Interviewer: The target is the HupH hydrogenase expression protein C-terminal domain-containing protein from Hyphomicrobiales.

Target sequence: MHDRAEIAGNFLTGMADTLLREIVRHLNTLAETGETAVIDLRSLPLTSADRELLAERLGRGEVEVLFNVAGTSEAWETSYSGVWWVRHYGTGEHIASERIEIMPLPEMLETATADIRTAAHRLAADLDELADLEEGQTDG

Starting minibinder: PPVEASVETTDEAVVYTFRSGDNSLIVIARFLPGKPLTAERRRRHLRIVGTRARKFTREVRAQ

Computed backbone of the complex, before any changes:
């Protein structure tokens, strides 16, 4: 039993293979329906050896992002299209969040989810305001 | 502080770097063996870099 990050000892538990098989299922679902998935690695009883094996098996693809704004984050495309490894660090060198994102682009690289929703709400509000102004400015 | 941008091309990757004070964004677009860099893939890389760079600029100014 451990809090979020570490299991005593650094040995392979078989979890890497289990997760790889889960990722296959998620990729099939993504390809078939467009549904995305996230695997929260911090919520799983992974040893450091498990994480290293999973990372080795997934490999690295074309794009990697290293990001430091009020903390350090990194994301990299694995060698499997649609599978991204995302890591956010807390104070010091502790991993605060670590996840596998199964989606065409990870959330960090899409400016866009929160910004898109904001843009949609703003455009809708602007359209409502324009309609009100047109009604209020009608002659007669 | 202003955002400073640089681009370095090596045999293995194009590296885009953005810095503002202690804040940084580095995007690495690797060349994969046996996978030629087409104009379409180059456009994908630039779209990702541009989108993330604009987000970075907003984030550093919001601090």
């Amino acid at each position: 039993m451990h809090d979020r990050a570490e299991i005593a000892g650094n040995f392979l538990t078989g979890m890497a293979d289990t997760l790889l098989r889960e990722i296959v299922r998620h990729l099939n679902t993504l390809a078939e329906t467009g549904e995305t998935a996230v695997i929260d690695l911090r919520s799983l009883p992974l040893t450091s050896a498990d994480r290293e094996l999973l990372a080795e098996r997934l490999g690295r693809g074309e794009v990697e992002v290293l990001f430091n704004v009020a903390g350090t984050s990194e994301a990299w495309e694995t060698s499997y299209s649609g599978v991204w490894w995302v890591r956010h660090y807390g104070t010091g060198e502790h991993i605060a969040s670590e996840r596998i994102e199964i989606m065409p682009l990870p959330e960090m690289l899409e400016t866009a989810t929160a910004d898109i929703r904001t843009a949609a709400h703003r455009l809708a509000a602007d359209l409502d305001e324009l309609a009100d102004l047109e009604e209020g400015q009608t002659d007669g | 502080p202003p955002v400073e941008a640089s681009v370095e091309t090596t045999d293995e990757a194009v590296v885009y770097t953005f810095r503002s004070g202690d804040n940084s964004l580095i995007v690495i677009a690797r060349f994969l063996p046996g996978k030629p860099l087409t104009a379409e893939r180059r456009r994908r890389h630039l779209r990702i870099v541009g989108t993330r760079a604009r987000k970075f600029t907003r984030e550093v100014r919001a601090q």

All structures and effects on binding here are computed, not measured.

Weaker or stronger: the binder with F56Y?

Designer: Far weaker, by prediction, so the starting binder remains the working design. Either ring on the binder's helix rests against target F67 and V69. The added hydroxyl may fit poorly at the ring's tip, but the contacts don't explain so large a loss.

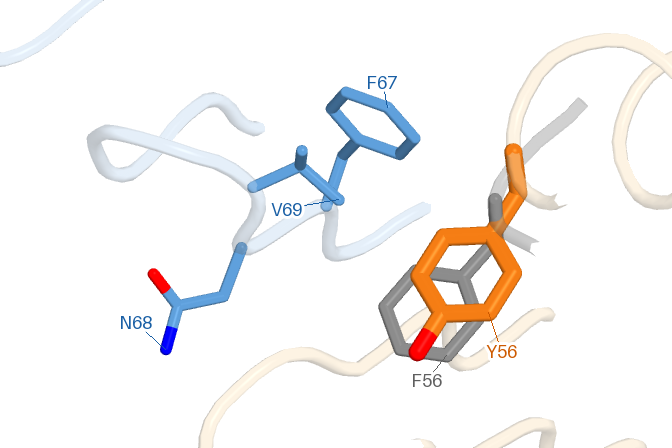
F56Y, with the old side chain gray, the new one orange, and target F67, N68 and V69 blue. Here and below, any dashes link polar atoms that lie close in one sampled model; the description keeps to bonds found in a majority of the models.

Interviewer: What is your verdict on H45R: a help, a hindrance, or neither?

Designer: A predicted help, and it enters the working design. The histidine on the binder's helix only grazes target E62 and V63, and the arginine just brushes E62. Farther along, binder T51 now meets target E110, and binder K55 hydrogen-bonds to that residue's backbone, so the benefit may be indirect.

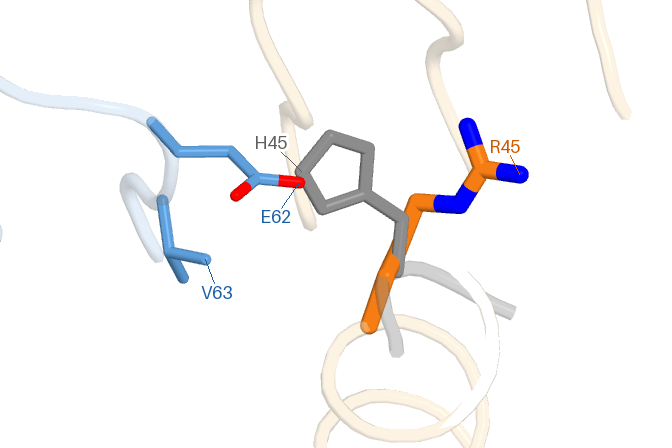
H45R beside target E62 and V63.

Interviewer: Would you classify binding with T51S as increased, decreased, or unchanged?

Designer: Decreased in the prediction, so threonine stays. It lies against target E110, whereas serine hydrogen-bonds to the backbone of target L109. Binder K55 loses its bonds to the target backbone at E107 and E110, and binder R45 replaces R44 in a salt bridge with target E62. Threonine's methyl group may help seat this part of the helix.

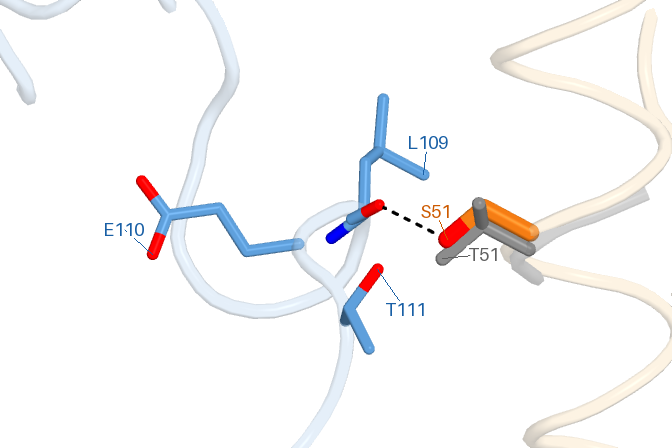
T51S beside target L109, E110 and T111.

Interviewer: Is the R44K variant predicted to be the better binder?

Designer: No, predicted worse, and it is dropped. Arginine forms salt bridges with target E62 and E77, while lysine keeps only E77. Binder T51 and K55 also lose their contacts with target E110. Arginine's broad, branched tip may position the helix better than lysine's amine, despite their equal charge.

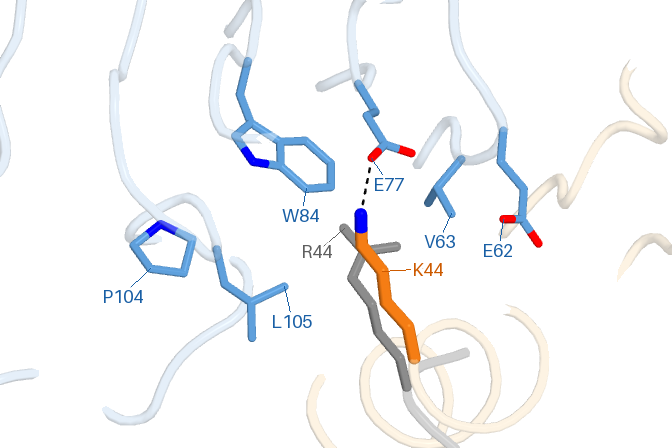
R44K among target E62, V63, E77, W84, P104 and L105.

Interviewer: Weaker or stronger: the binder with L32Y and R41E together?

Designer: Predicted far weaker, so neither is kept. In the working design, the binder's loop residue L32 covers target G61 and E62, and its R41 pairs with that glutamate. The variant cannot be placed reliably on the target. Repulsion between binder E41 and target E62 is plausible, as is crowding by tyrosine, but this step cannot separate them.

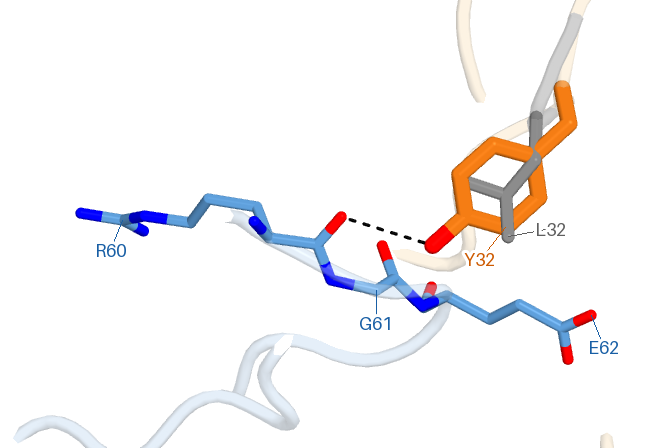
L32Y beside target R60, G61 and E62.

Interviewer: Does R52F help, hinder, or do neither?

Designer: It is predicted to help, and joins the working design. Arginine here lies against target F67, M108 and L109, all nonpolar. Phenylalanine retains those and adds V65, so it probably suits this greasy patch better than a charged group does.

Binder R45, T51 and K55 also settle against target E62, L109 and F67, respectively. In exchange, binder L25 leaves target F67, binder I48 leaves target L109, and binder R44 loses its bridge to target E62, which therefore seems dispensable.

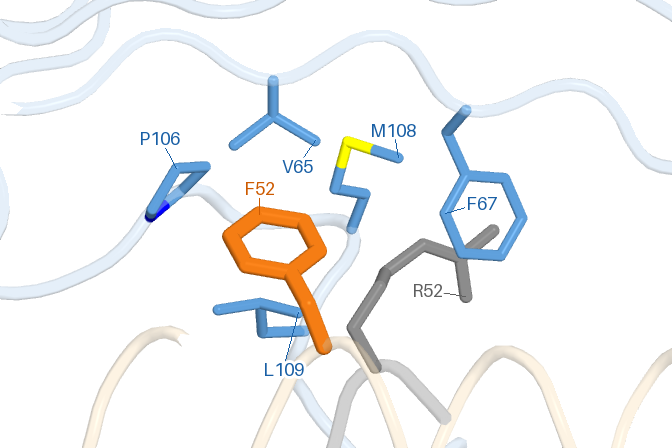
R52F among target V65, F67, P106, M108 and L109.

Interviewer: Is binding increased, decreased, or unchanged with A53L?

Designer: Essentially unchanged, as computed, so alanine stays. Neither side chain makes lasting contact with the target. Binder Q63 gains contact with target V69 while binder F52 loses target F67. The extra hydrophobic bulk apparently has no target surface to cover.

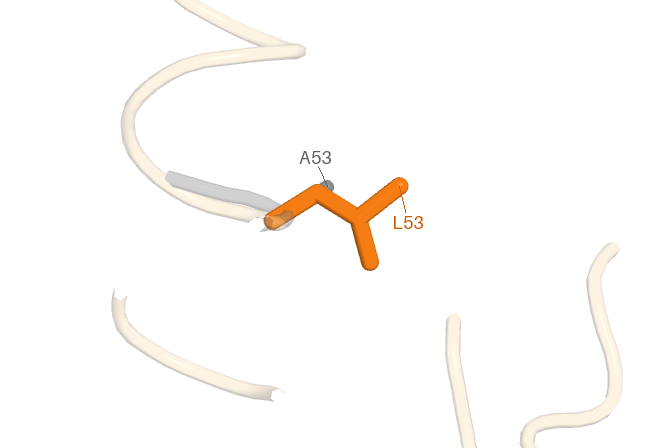
A53L, with no target residue near enough to draw.

Interviewer: Is A29F predicted to make a better binder?

Designer: No, predicted comparable, and it is not kept. Alanine on the binder's third strand just skims target E62, while phenylalanine leans on E62 and V63. Binder R44 regains its bridge to target E62 and binder Q63 meets target V69, but binder K55 loses its bond to the backbone of target M108. These changes may cancel out.

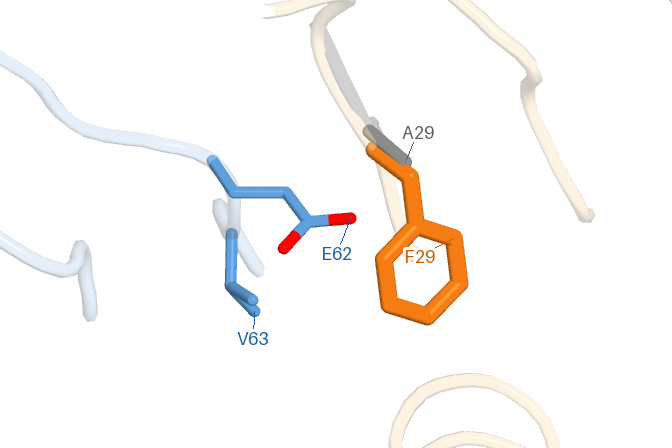
A29F beside target E62 and V63.

Interviewer: Weaker or stronger with L37F?

Designer: Neither, by prediction, so leucine remains. It sits in a binder loop without a steady hold on the target, and phenylalanine only grazes target E62. Binder R30 gains a hydrogen bond to the backbone of target G61, while binder R45 slips off target E62. The position seems peripheral.

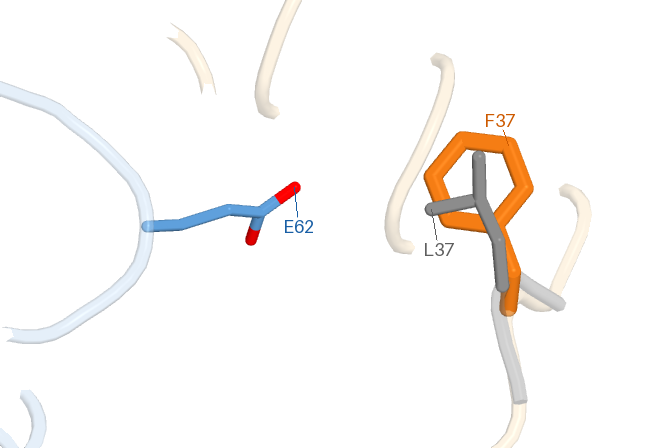
L37F near target E62.

Interviewer: Your verdict on A29K: help, hindrance, or neither?

Designer: A predicted hindrance, so it is discarded. Like alanine, lysine makes only glancing contact with target E62 and forms no salt bridge, which leaves the loss unexplained. Since phenylalanine is tolerated here, charge is a likelier cause than size.

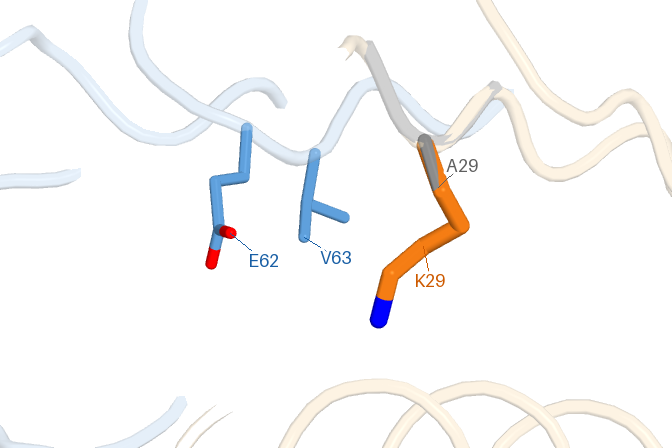
A29K beside target E62 and V63.

Interviewer: How would you classify binding with I28R plus T51L: increased, decreased, or unchanged?

Designer: Increased, as modelled, and both substitutions enter the working design. Binder residue 28 keeps its backbone hydrogen bond with target E64, but arginine forms a salt bridge where isoleucine simply rests against that glutamate. Leucine, like the threonine before it, contacts target L109, and offers a larger nonpolar surface.

Binder L25 returns to target F67 as binder F52 leaves it. Binder R30 gives up its bridge to target E64, escapes the nearby positive charge of target R60, and bonds to the target backbone at R60 and G61. This step alone cannot credit either substitution.

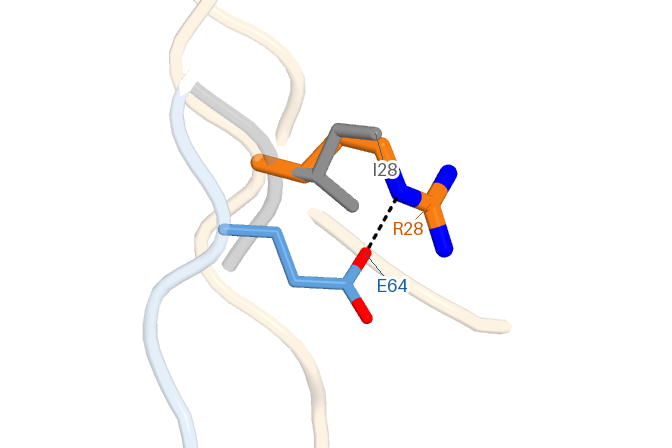
I28R beside target E64.

Interviewer: Is the variant with R28I and A53L predicted to bind better?

Designer: No, predicted comparable, so the working design keeps R28 and A53. Isoleucine preserves the backbone bond with target E64 but loses the salt bridge, and binder residue 53 still has no steady partner. Binder R30 again sits near the charge of target R60 and loses its bond to that backbone. Binder L25 and F52 lose target F67 and P106, respectively.

Because A53L alone looks neutral, I infer that L51 supplies much of the previous step's gain.

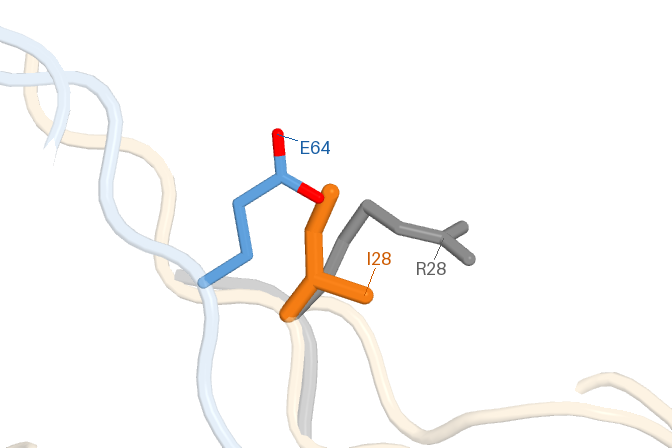
R28I beside target E64.

Interviewer: Weaker or stronger: the binder with D22N?

Designer: Neither, in the prediction, and aspartate stays. Neither residue in this binder loop holds onto the target, and no other contacts shift, so the charge appears to matter little.

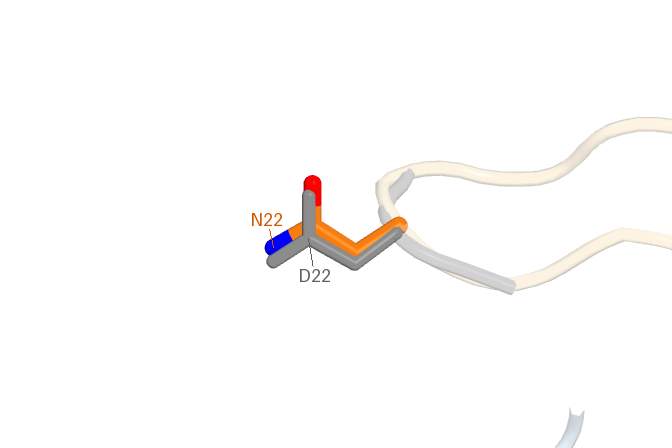
D22N, with no target residue close enough to show.

Interviewer: Are I26Q and F56H together a help, a hindrance, or neither?

Designer: Neither, really, as computed, and the pair is not adopted. Glutamine retains the backbone bond with target L66 but loses isoleucine's side-chain contact there. Histidine lies against target F67 and V69, as phenylalanine does. Binder R45 and F52 lose contact with target E62 and P106, respectively.

Unless the substitutions offset each other, a polar ring is acceptable at binder position 56, suggesting that tyrosine's problem is its length.

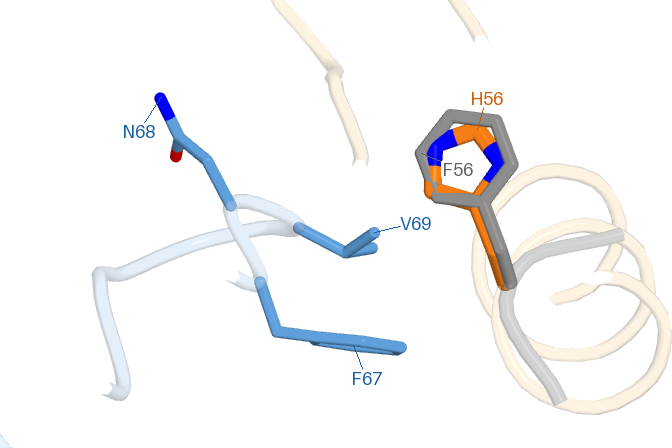
F56H beside target F67, N68 and V69.

Interviewer: With S24D and F52E, is binding increased, decreased, or unchanged?

Designer: Predicted to decrease, so both are dropped. Aspartate keeps serine's backbone bond with target N68 and adds hydrogen bonding and close contact there. Glutamate still touches target V65 and L109 but loses phenylalanine's contacts with P106 and M108. Binder I48 gains target L109, while binder R45 and K55 draw back from target E62 and M108, respectively.

A charge in the nonpolar patch is the likelier culprit, consistent with R52F, though its effect is not isolated.

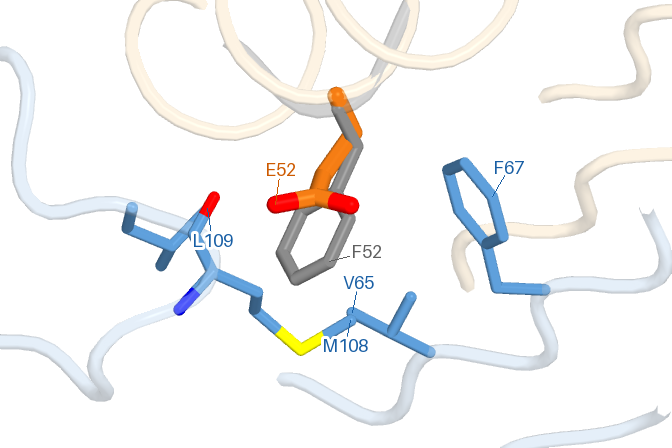
F52E among target V65, F67, M108 and L109, with the old binder overlaid on the new pose.

Interviewer: Is the R45Y variant predicted to be the better binder?

Designer: No, predicted comparable, so arginine remains. Both side chains rest against target E62, and binder F52 exchanges target P106 for F67. Positive charge seems unnecessary here, and what these residues share may be a longer reach than histidine's.

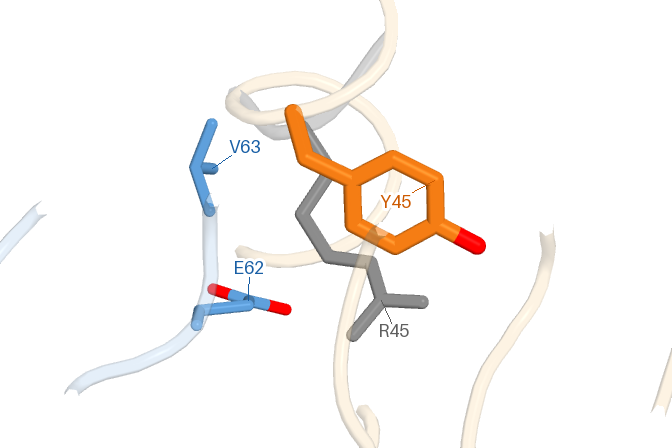
R45Y beside target E62 and V63.

Interviewer: Weaker or stronger with R30L?

Designer: Neither is expected, and arginine stays. It lies along target R60, E62 and E64 and bonds to the backbone of R60 and G61. Leucine loses those bonds but keeps the backbone pairing with target E62 and fits against E62, V63 and E64. Binder K55 also gains target L109. The strand pairing may matter more than this side chain.

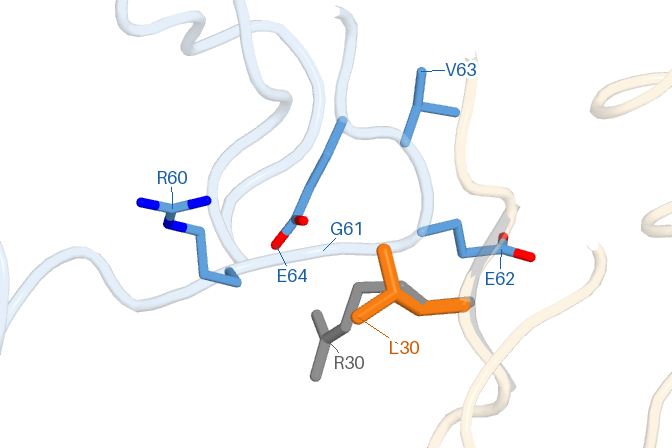
R30L beside target R60, G61, E62, V63 and E64.

Interviewer: Which design comes out best overall?

Designer: The one carrying I28R, H45R, T51L and R52F. It is predicted to bind far better than the start, and its interface is modelled with confidence.

Final sequence: PPVEASVETTDEAVVYTFRSGDNSLIVRARFLPGKPLTAERRRRRLRIVGLFARKFTREVRAQ

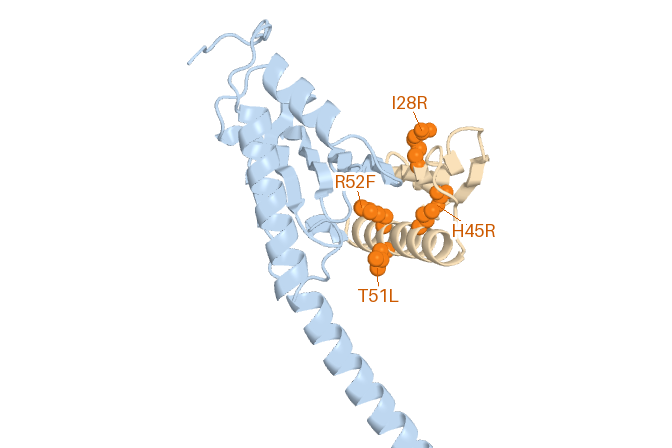
The final complex, with the target pale blue, the binder pale orange, and side chains that differ from the start as orange spheres.

Interviewer: What does this target want from a binder?

Designer: The predictions favor a paired strand with a helix alongside. Binder positions 24, 26, 28 and 30 make backbone hydrogen bonds with target N68, L66, E64 and E62, respectively, and the last three tolerate some change of side chain.

On the binder's helix, they favor nonpolar residues: I48 against target V63 and L105, leucine at 51 against target L109, and phenylalanine at 52 among target V65, P106, M108 and L109. Binder position 56 suits a compact ring against target F67 and V69.

Near the target's acidic residues, the favored design keeps R41 and L32 at target E62, arginine at 44 paired with target E77, and a long side chain, arginine or tyrosine, at 45.

In the binder, the predictions argue against tyrosine at 56, serine at 51, lysine at 29 or 44, L32Y combined with R41E, and probably any charge at 52. Added bulk at 29, 37 or 53 brings no predicted gain.